The target is a DUF4440 domain-containing protein, and the binder is a single-chain minibinder.

Target sequence: MDLDRTKKPGLPARPHAGTLPVDERDDAALRALVRDIETGFNDKRPDVLDGAFTDDAVVVVPDGTLIRGWEALYAYHTRRLSSVVRDWRMHVSVLGLARLDQDTAVVHIRQDMRTPEGSFANHGTLVAVRRDSRWWIGALHNTNVEA

Starting binder sequence: SYEDMLEVLGGLEELQAIIRDLERTGDAAGAIARFRALMRRMEGPIPADEIRDALDRIDSLPSLDDPDEVLAALRAEHLRFDKSYSI

Predicted structure:
Amino acid sequence: MDLDRTKKPGLPARPHAGTLPVDERDDAALRALVRDIETGFNDKRPDVLDGAFTDDAVVVVPDGTLIRGWEALYAYHTRRLSSVVRDWRMHVSVLGLARLDQDTAVVHIRQDMRTPEGSFANHGTLVAVRRDSRWWIGALHNTNVEA
Amino acid sequence: SYEDMLEVLGGLEELQAIIRDLERTGDAAGAIARFRALMRRMEGPIPADEIRDALDRIDSLPSLDDPDEVLAALRAEHLRFDKSYSI
């Protein structure tokens, strides 16, 4: 019986990151967070766009700049929505959703942007946390994608 | 940095104003002069190679006096810079 593992090194079995079954209430709540991004942007309402971000949330914009904290994010979006992007329209879709544990989820999103000057898209990775039976956004990392 | 990003946002607002004024007046030469001045002020927050490339694209237009051609070029520059700061 030749079962010497040092002669034929095996690759380790890989776990799944998402380990919880889909709960319809939590799934709907997480998708509602994503919907509020779309609604807030299109209605030019920074209070709606940023309404679910935690106090210490971090957003990374596609150039790699970090916006640290809700106050900075809200100030940034208030200015941006009132000026350079007034005529932009966004559609957000969920590319994937994984429950990492009872109070943590990762949501992959696509943001399709239409502007008077052309269209582009980005992909976002959103980290959601549940606190006191409510889901919040603790992080959002954006990168532009080629159309 | 966040401060650099805010400075770039101000530059993008100015570029939109240049575009709107060109649409209204047809003053292609004035729009180009304002764009060049804006690009010089944005060096720092915007990397120098991106500034140079933007100026080269404008300088390579077949006609710097054609309002429609300049307008299309400035709109392309606006989108090229602005999408790096989307949401």

Every structure and outcome below is a structure prediction model's opinion of the interface, computed rather than measured at the bench.

Two replacements on the binder come first: Q16->L and K83->Q. In the starting design, Q16 on helix 1 lies against the target's V84 and its side chain hydrogen-bonds to that residue's backbone. K83 on helix 4 rests on the target's F120, while its own backbone hydrogen-bonds to N144. Does the pair help? This variant ranks better and becomes the current lead. L16 gives up the hydrogen bond but still covers V84, and Q83 keeps both of K83's contacts. A plausible reason is that a nonpolar side chain suits V84, though the two replacements are not separated here.

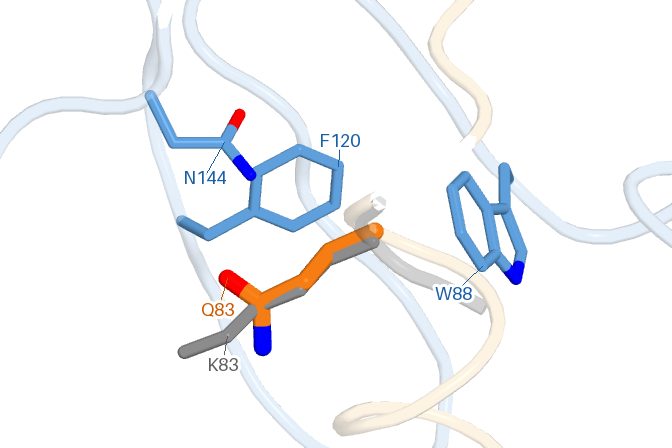
K83->Q on the binder, near W88, F120 and N144 of the target; the old side chain is gray, the new one orange and the target's residues blue. In every panel, a dashed line is a polar contact in that particular model; some don't hold up in repeat predictions, and the text doesn't count them.

Next, consider L6->I with D82->H. L6 only grazes the target's Y76 and R79. D82, on helix 4, forms a salt bridge with R80, adds a backbone hydrogen bond to the same residue, and touches V84 and W88. What does the pair do? It comes out behind in the prediction, so the current lead stays. I6 grazes the same two residues, while H82 keeps a hydrogen bond to R80 but loses the salt bridge and the backbone bond. Those losses may explain the result, although L6->I cannot be ruled out as a contributor.

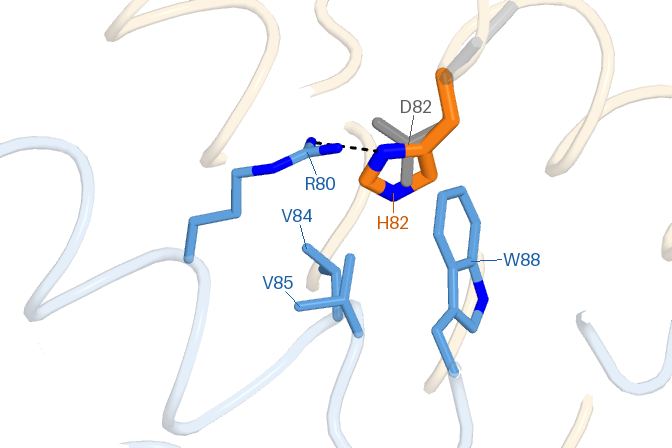
D82->H on the binder, with R80, V84, V85 and W88 of the target.

Now take Y2->K and E13->M, both on helix 1. Y2 lies over I67 and A72 of the target, and its side chain hydrogen-bonds to the backbone of A72. E13 pairs its negative charge with R79, hydrogen-bonds to S83 and touches V84. Can lysine and methionine stand in for them? The variant is predicted to weaken binding severely, and the current lead is unchanged. The model no longer places the binder reliably, so there are no new contacts to read. The loss of E13's charge opposite R79 is one likely factor, but the pair does not show how the damage divides.

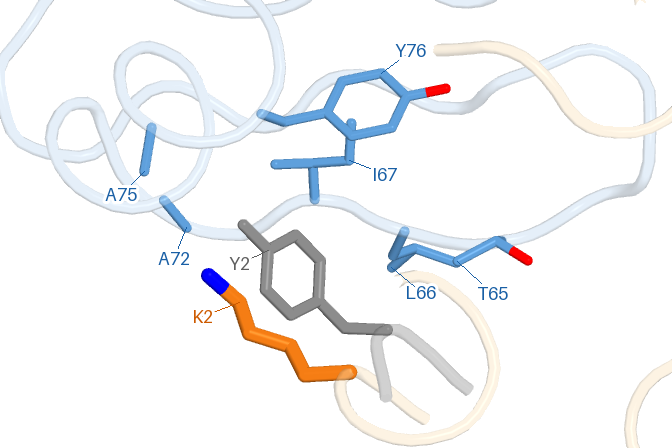
Y2->K on the binder, laid onto the earlier design's pose, near T65, L66, I67, A72, A75 and Y76 of the target.

What if helix 4 becomes more hydrophobic, through H78->I and D82->W? In the current lead, H78 touches the target's W88, and D82 still has its salt bridge and backbone hydrogen bond to R80, along with contacts to V84 and W88. The modelled interface deteriorates, and the variant is set aside. I78 now meets E117 instead of W88. W82 covers R80, V84, W88 and F120, a broader surface, but without either bond to R80. The likely lesson is that added aromatic contact does not make up for lost polar bonding, with H78->I as a possible second cause.

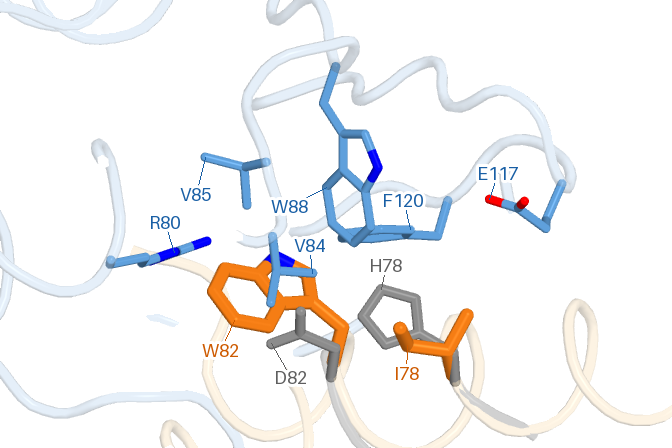
D82->W and H78->I on the binder, with R80, V84, V85, W88, E117 and F120 of the target.

I87 sits in the loop at the binder's end, where it touches F41 and M90 of the target. How much does its side chain matter if I87->A trims it? Hardly at all in the prediction: the variant ranks level with the current lead, which is kept. A87 loses both contacts but touches V61, and its backbone hydrogen-bonds to H77. S86 next door loses its hydrogen bond to N122. The gains and losses may roughly cancel.

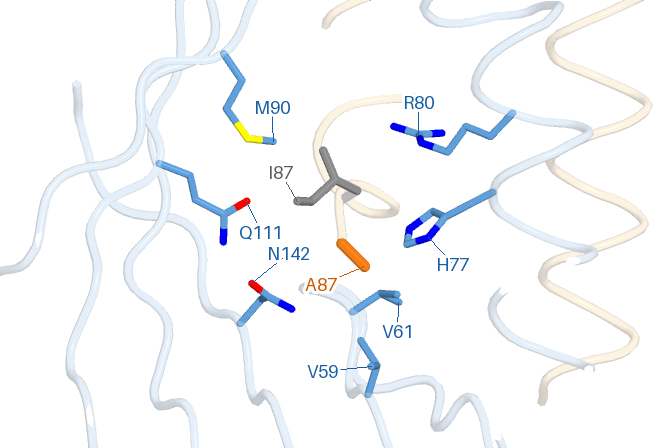
I87->A on the binder, near V59, V61, H77, R80, M90, Q111 and N142 of the target.

Helix 1 also carries M5, which reaches V61, T65, I67 and Y76 of the target, and L16, which covers V84. Suppose both are cut back, M5->A and L16->A. Does the helix still hold? The variant is expected to reduce affinity greatly, and the current lead stands. The model finds no dependable placement for the binder, so no replacement contacts can be described. Removing two sizeable nonpolar side chains probably costs much of the helix's grip, though the share owed to each is unknown.

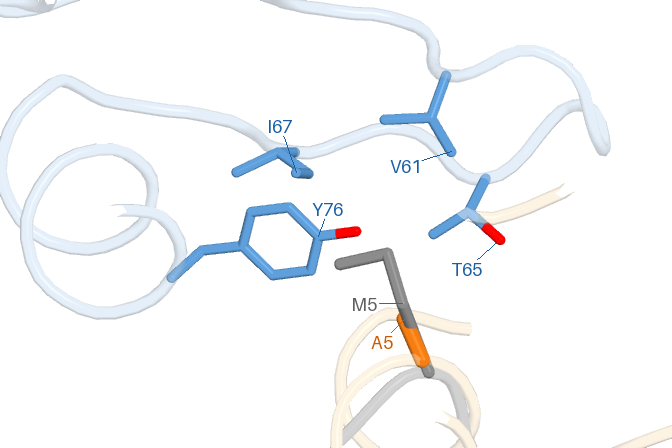
M5->A on the binder, with V61, T65, I67 and Y76 of the target.

D82 returns, this time alone, as D82->N. The replacement is close in size but has no charge, so the salt bridge with R80 must go. D82 also has a backbone hydrogen bond to R80 and contacts with V84 and W88. Is the trade worthwhile? The variant ranks far better and becomes the current lead. The side chain of N82 hydrogen-bonds to R80 and to the backbone of V84, while still touching W88. An uncharged amide that can serve both partners is a reasonable explanation. Nearby, L9 now reaches R80 and L12 reaches V84.

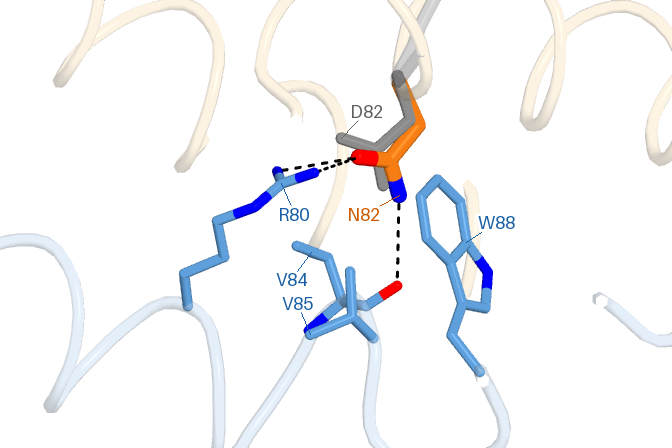
D82->N on the binder, near R80, V84, V85 and W88 of the target.

Consider L6->R together with S84->Y. L6 still only brushes Y76 and R79, and S84 on helix 4 is tied to the target's D63 backbone to backbone. What do a positive charge and a large aromatic ring bring? The variant comes out behind in the prediction and is not carried forward. R6 lies close to R79, which has the same charge, while Y84 gains contact with P62 and keeps the bond to D63. Repulsion between the two arginines is a likely contributor, but S84->Y is not tested separately.

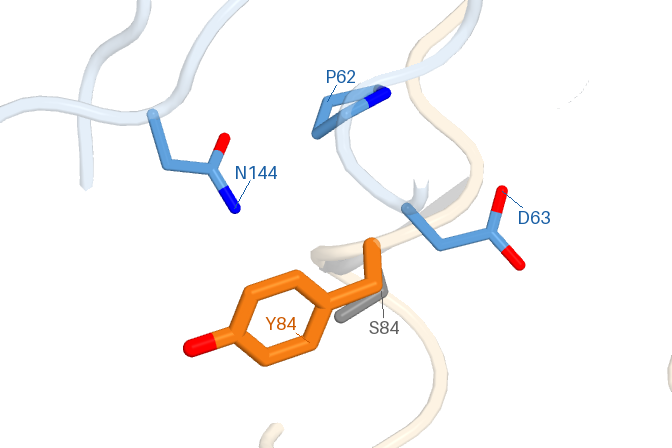
S84->Y on the binder, with P62, D63 and N144 of the target.

Can Y2 become a smaller polar residue while a nearby leucine is shortened? The replacements are Y2->Q and L12->A. Y2 lies over I67 and A72 and hydrogen-bonds to A72's backbone; L12 rests on V84. Binding is predicted to weaken greatly, leaving the current lead in place. The side chain of Q2 hydrogen-bonds to the backbone of R68 instead, without the I67 and A72 contacts. A12 still meets V84, but L16 no longer does. Lost nonpolar and aromatic cover is the likely theme, shared between the two positions in unknown parts.

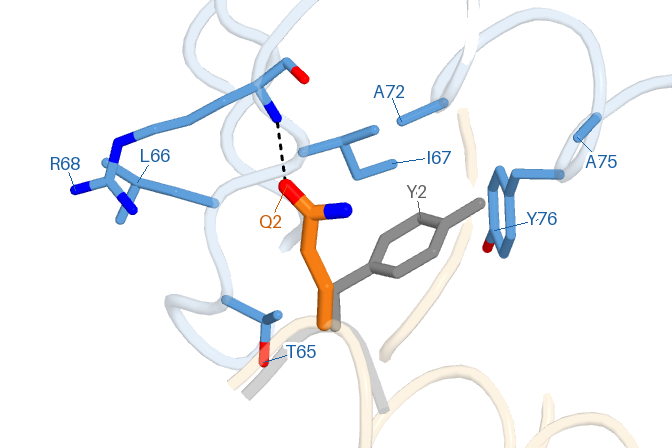
Y2->Q on the binder, near T65, L66, I67, R68, A72, A75 and Y76 of the target.

What if two neighbors on helix 4 both become lysine, Q83->K and S84->K? Q83 touches F120 and has a backbone hydrogen bond to N144, while S84 has its backbone bond to D63. The modelled interface improves, and this variant is the new current lead. K83 keeps both of the earlier contacts and adds side-chain contact with N144. K84 keeps the backbone bond to D63. A positive charge near the acidic D63 may help, but no salt bridge is seen there, and the credit cannot be divided between the lysines.

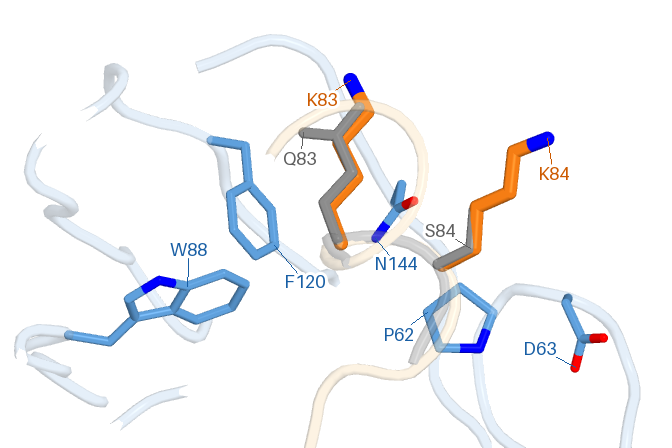
Q83->K and S84->K on the binder, with P62, D63, W88, F120 and N144 of the target.

A76 on helix 4 has no steady contact with the target, whereas N82 bonds to R80 through both backbone and side chain, bonds to V84's backbone and touches W88. How does the design respond to A76->R and N82->S? It ranks worse, and the current lead remains. R76 barely reaches E117. S82 keeps the backbone bond to R80 and the contact with W88, but both side-chain hydrogen bonds vanish. Serine's shorter side chain probably accounts for that loss, though A76->R may also play a part.

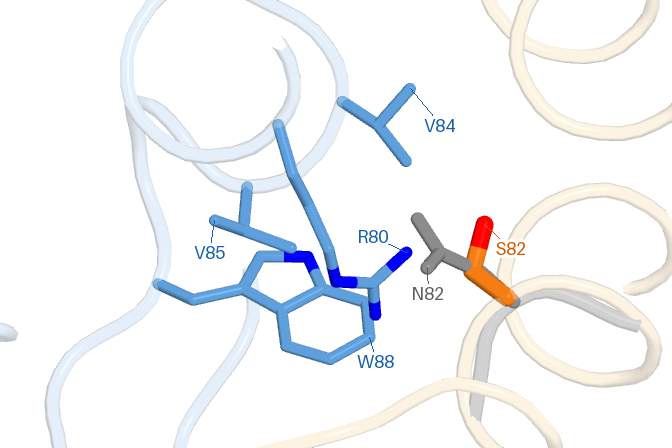
N82->S on the binder, near R80, V84, V85 and W88 of the target.

E13->F, tried alone, asks whether an aromatic ring can replace a charge. E13 forms a salt bridge with R79, hydrogen-bonds to S83 and touches V84. The answer is no in the prediction: the variant is expected to reduce affinity, so E13 stays. F13 keeps only its contact with S83, and L9 lets go of R80 and V84. Phenylalanine cannot supply the negative charge that faces R79, which is the simplest explanation.

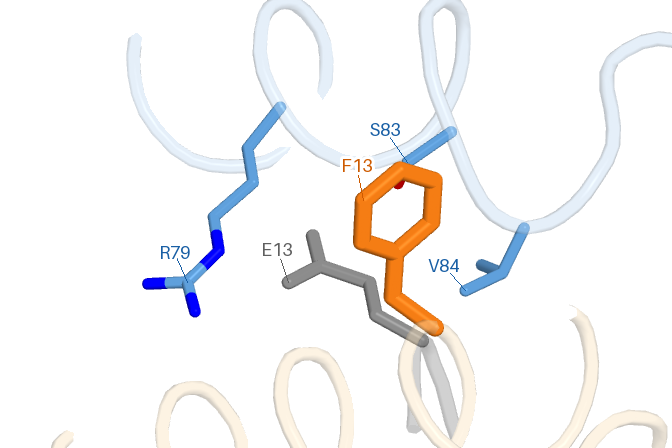
E13->F on the binder, with R79, S83 and V84 of the target.

Suppose L6->F adds bulk on helix 1 while N82->G strips a side chain from helix 4. L6 grazes Y76 and R79; N82 has its bonds to R80 and V84 and its contact with W88. Does the new ring compensate? The variant ranks far worse and is dropped. F6 does gain contact with A75, Y76 and R79, but G82 barely meets R80 and W88, and its hydrogen bonds are gone. Glycine has no side chain with which to make them, a likely major cause, though F6 could also contribute.

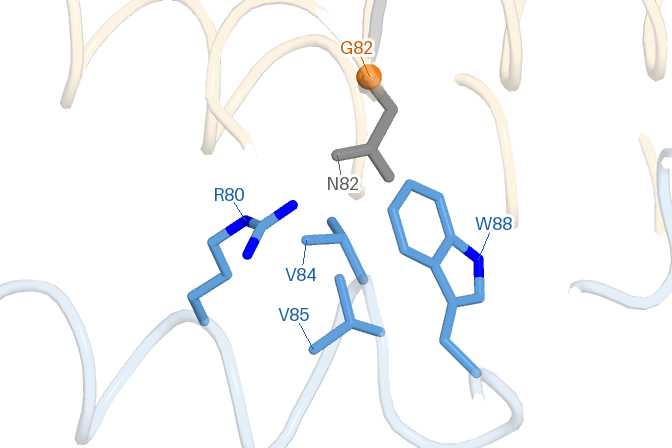
N82->G on the binder, near R80, V84, V85 and W88 of the target.

Is the ring of Y85 needed? Y85 touches D63, and its backbone hydrogen-bonds to Y76 and R80. The replacement is Y85->T, alone. The prediction barely moves, and the current lead is retained. T85 touches V61, keeps the backbone bond to Y76 and adds side-chain hydrogen bonds to Y76 and R80. Meanwhile N82 loses its backbone bond to R80, and I87 leaves M90. A smaller polar side chain seems able to serve here, with gains and losses in rough balance.

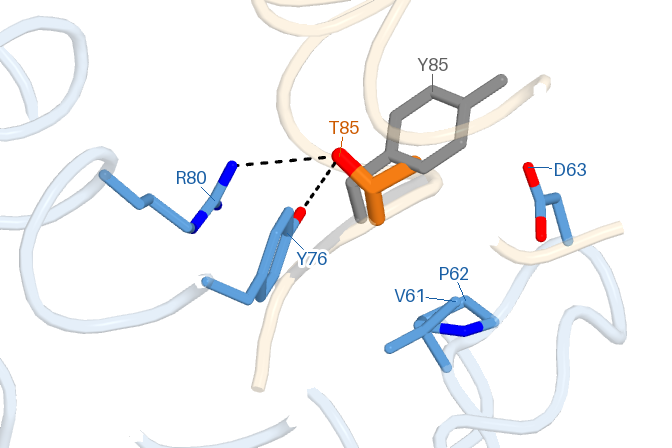
Y85->T on the binder, with V61, P62, D63, Y76 and R80 of the target.

Y2->F removes only a hydroxyl, and K83->E reverses a charge. Y2 covers I67 and A72 and bonds to A72's backbone; K83 touches F120 and N144 and has its backbone bond to N144. What is the combined effect? Binding is predicted to weaken, and the variant is not kept. F2 still covers I67 and A72 and adds Y76, but without the hydroxyl it cannot make the hydrogen bond. E83 keeps F120 and the backbone bond but not the side-chain contact with N144. Y85 also loses its backbone bonds. Which replacement matters more is unclear.

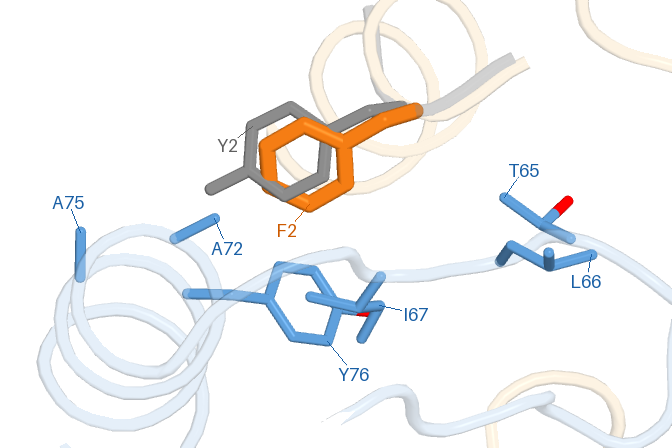
Y2->F on the binder, near T65, L66, I67, A72, A75 and Y76 of the target.

Now K83->D is joined by Y85->F. K83 has the same contacts with F120 and N144 as before, and Y85 touches D63 while its backbone bonds to Y76 and R80. Can the end of helix 4 absorb both? The modelled interface deteriorates badly, and the current lead holds. D83 keeps F120 and the backbone bond to N144. F85 touches V61 and D63, but its backbone bonds to Y76 and R80 are absent. Losing those bonds is a likely cost, with the charge reversal at position 83 a possible second one.

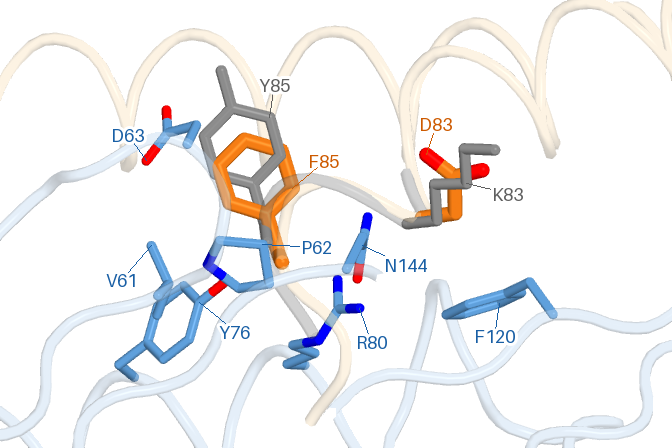
Y85->F and K83->D on the binder, with V61, P62, D63, Y76, R80, F120 and N144 of the target.

L79 on helix 4 touches W88, E117, G118 and F120. Does an aromatic side chain, L79->F, do better? It ranks about even with the current lead, so L79 stays. F79 keeps E117, G118 and F120 and exchanges W88 for T115. Both side chains are large and nonpolar, which may be why the model scarcely distinguishes them.

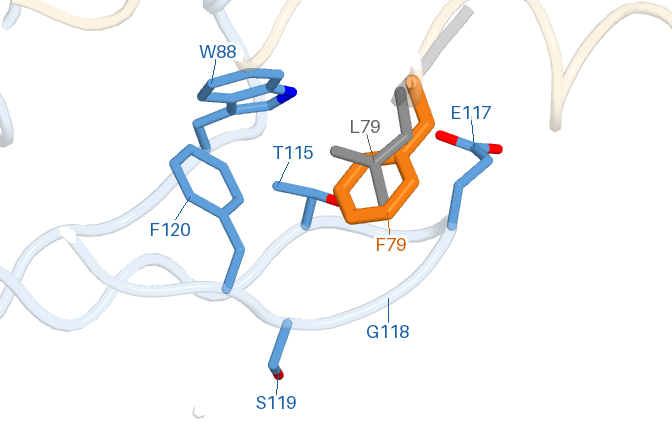
L79->F on the binder, near W88, T115, E117, G118, S119 and F120 of the target.

The best design overall is therefore the lead that came from the double lysine variant. It differs from the start by Q16->L, D82->N and S84->K, with position 83 back to its original lysine, and it ranks far better than the start.

Final binder sequence: SYEDMLEVLGGLEELLAIIRDLERTGDAAGAIARFRALMRRMEGPIPADEIRDALDRIDSLPSLDDPDEVLAALRAEHLRFNKKYSI

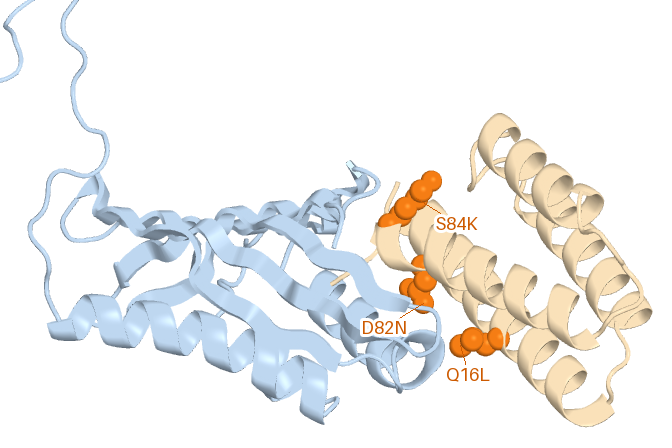
The whole final complex, with the target pale blue, the binder pale orange, and the side chains that differ from the start shown as orange spheres.

What, then, does this target want from a binder? The predictions most clearly favor asparagine at position 82, where an uncharged side chain can hydrogen-bond to R80 and V84's backbone. Aspartate ranks well behind it, and variants with histidine, tryptophan, serine or glycine there all lose, though each carried a second replacement. Position 13 favors glutamate, whose negative charge faces R79; phenylalanine alone is worse.

Along helix 1, the predictions favor tyrosine at 2 and sizeable nonpolar side chains at 5, 12 and 16, over the surface from V61 to V84. The evidence comes from paired replacements, so the weight of each position is uncertain. Arginine at 6 is best avoided near R79, with the same caution.

On helix 4, lysine at 83 and 84 belongs to the best design. Glutamine at 83 also appeared in an improved variant, while both acidic replacements there came in losing pairs. Position 79 accepts leucine or phenylalanine, 85 accepts tyrosine or threonine, and 87 tolerates alanine. The broad advice is to match R79 with negative charge, give R80 and V84 a neutral hydrogen-bonding partner, keep the nonpolar cover on helix 1, and not expect extra bulk to repay lost polar bonds.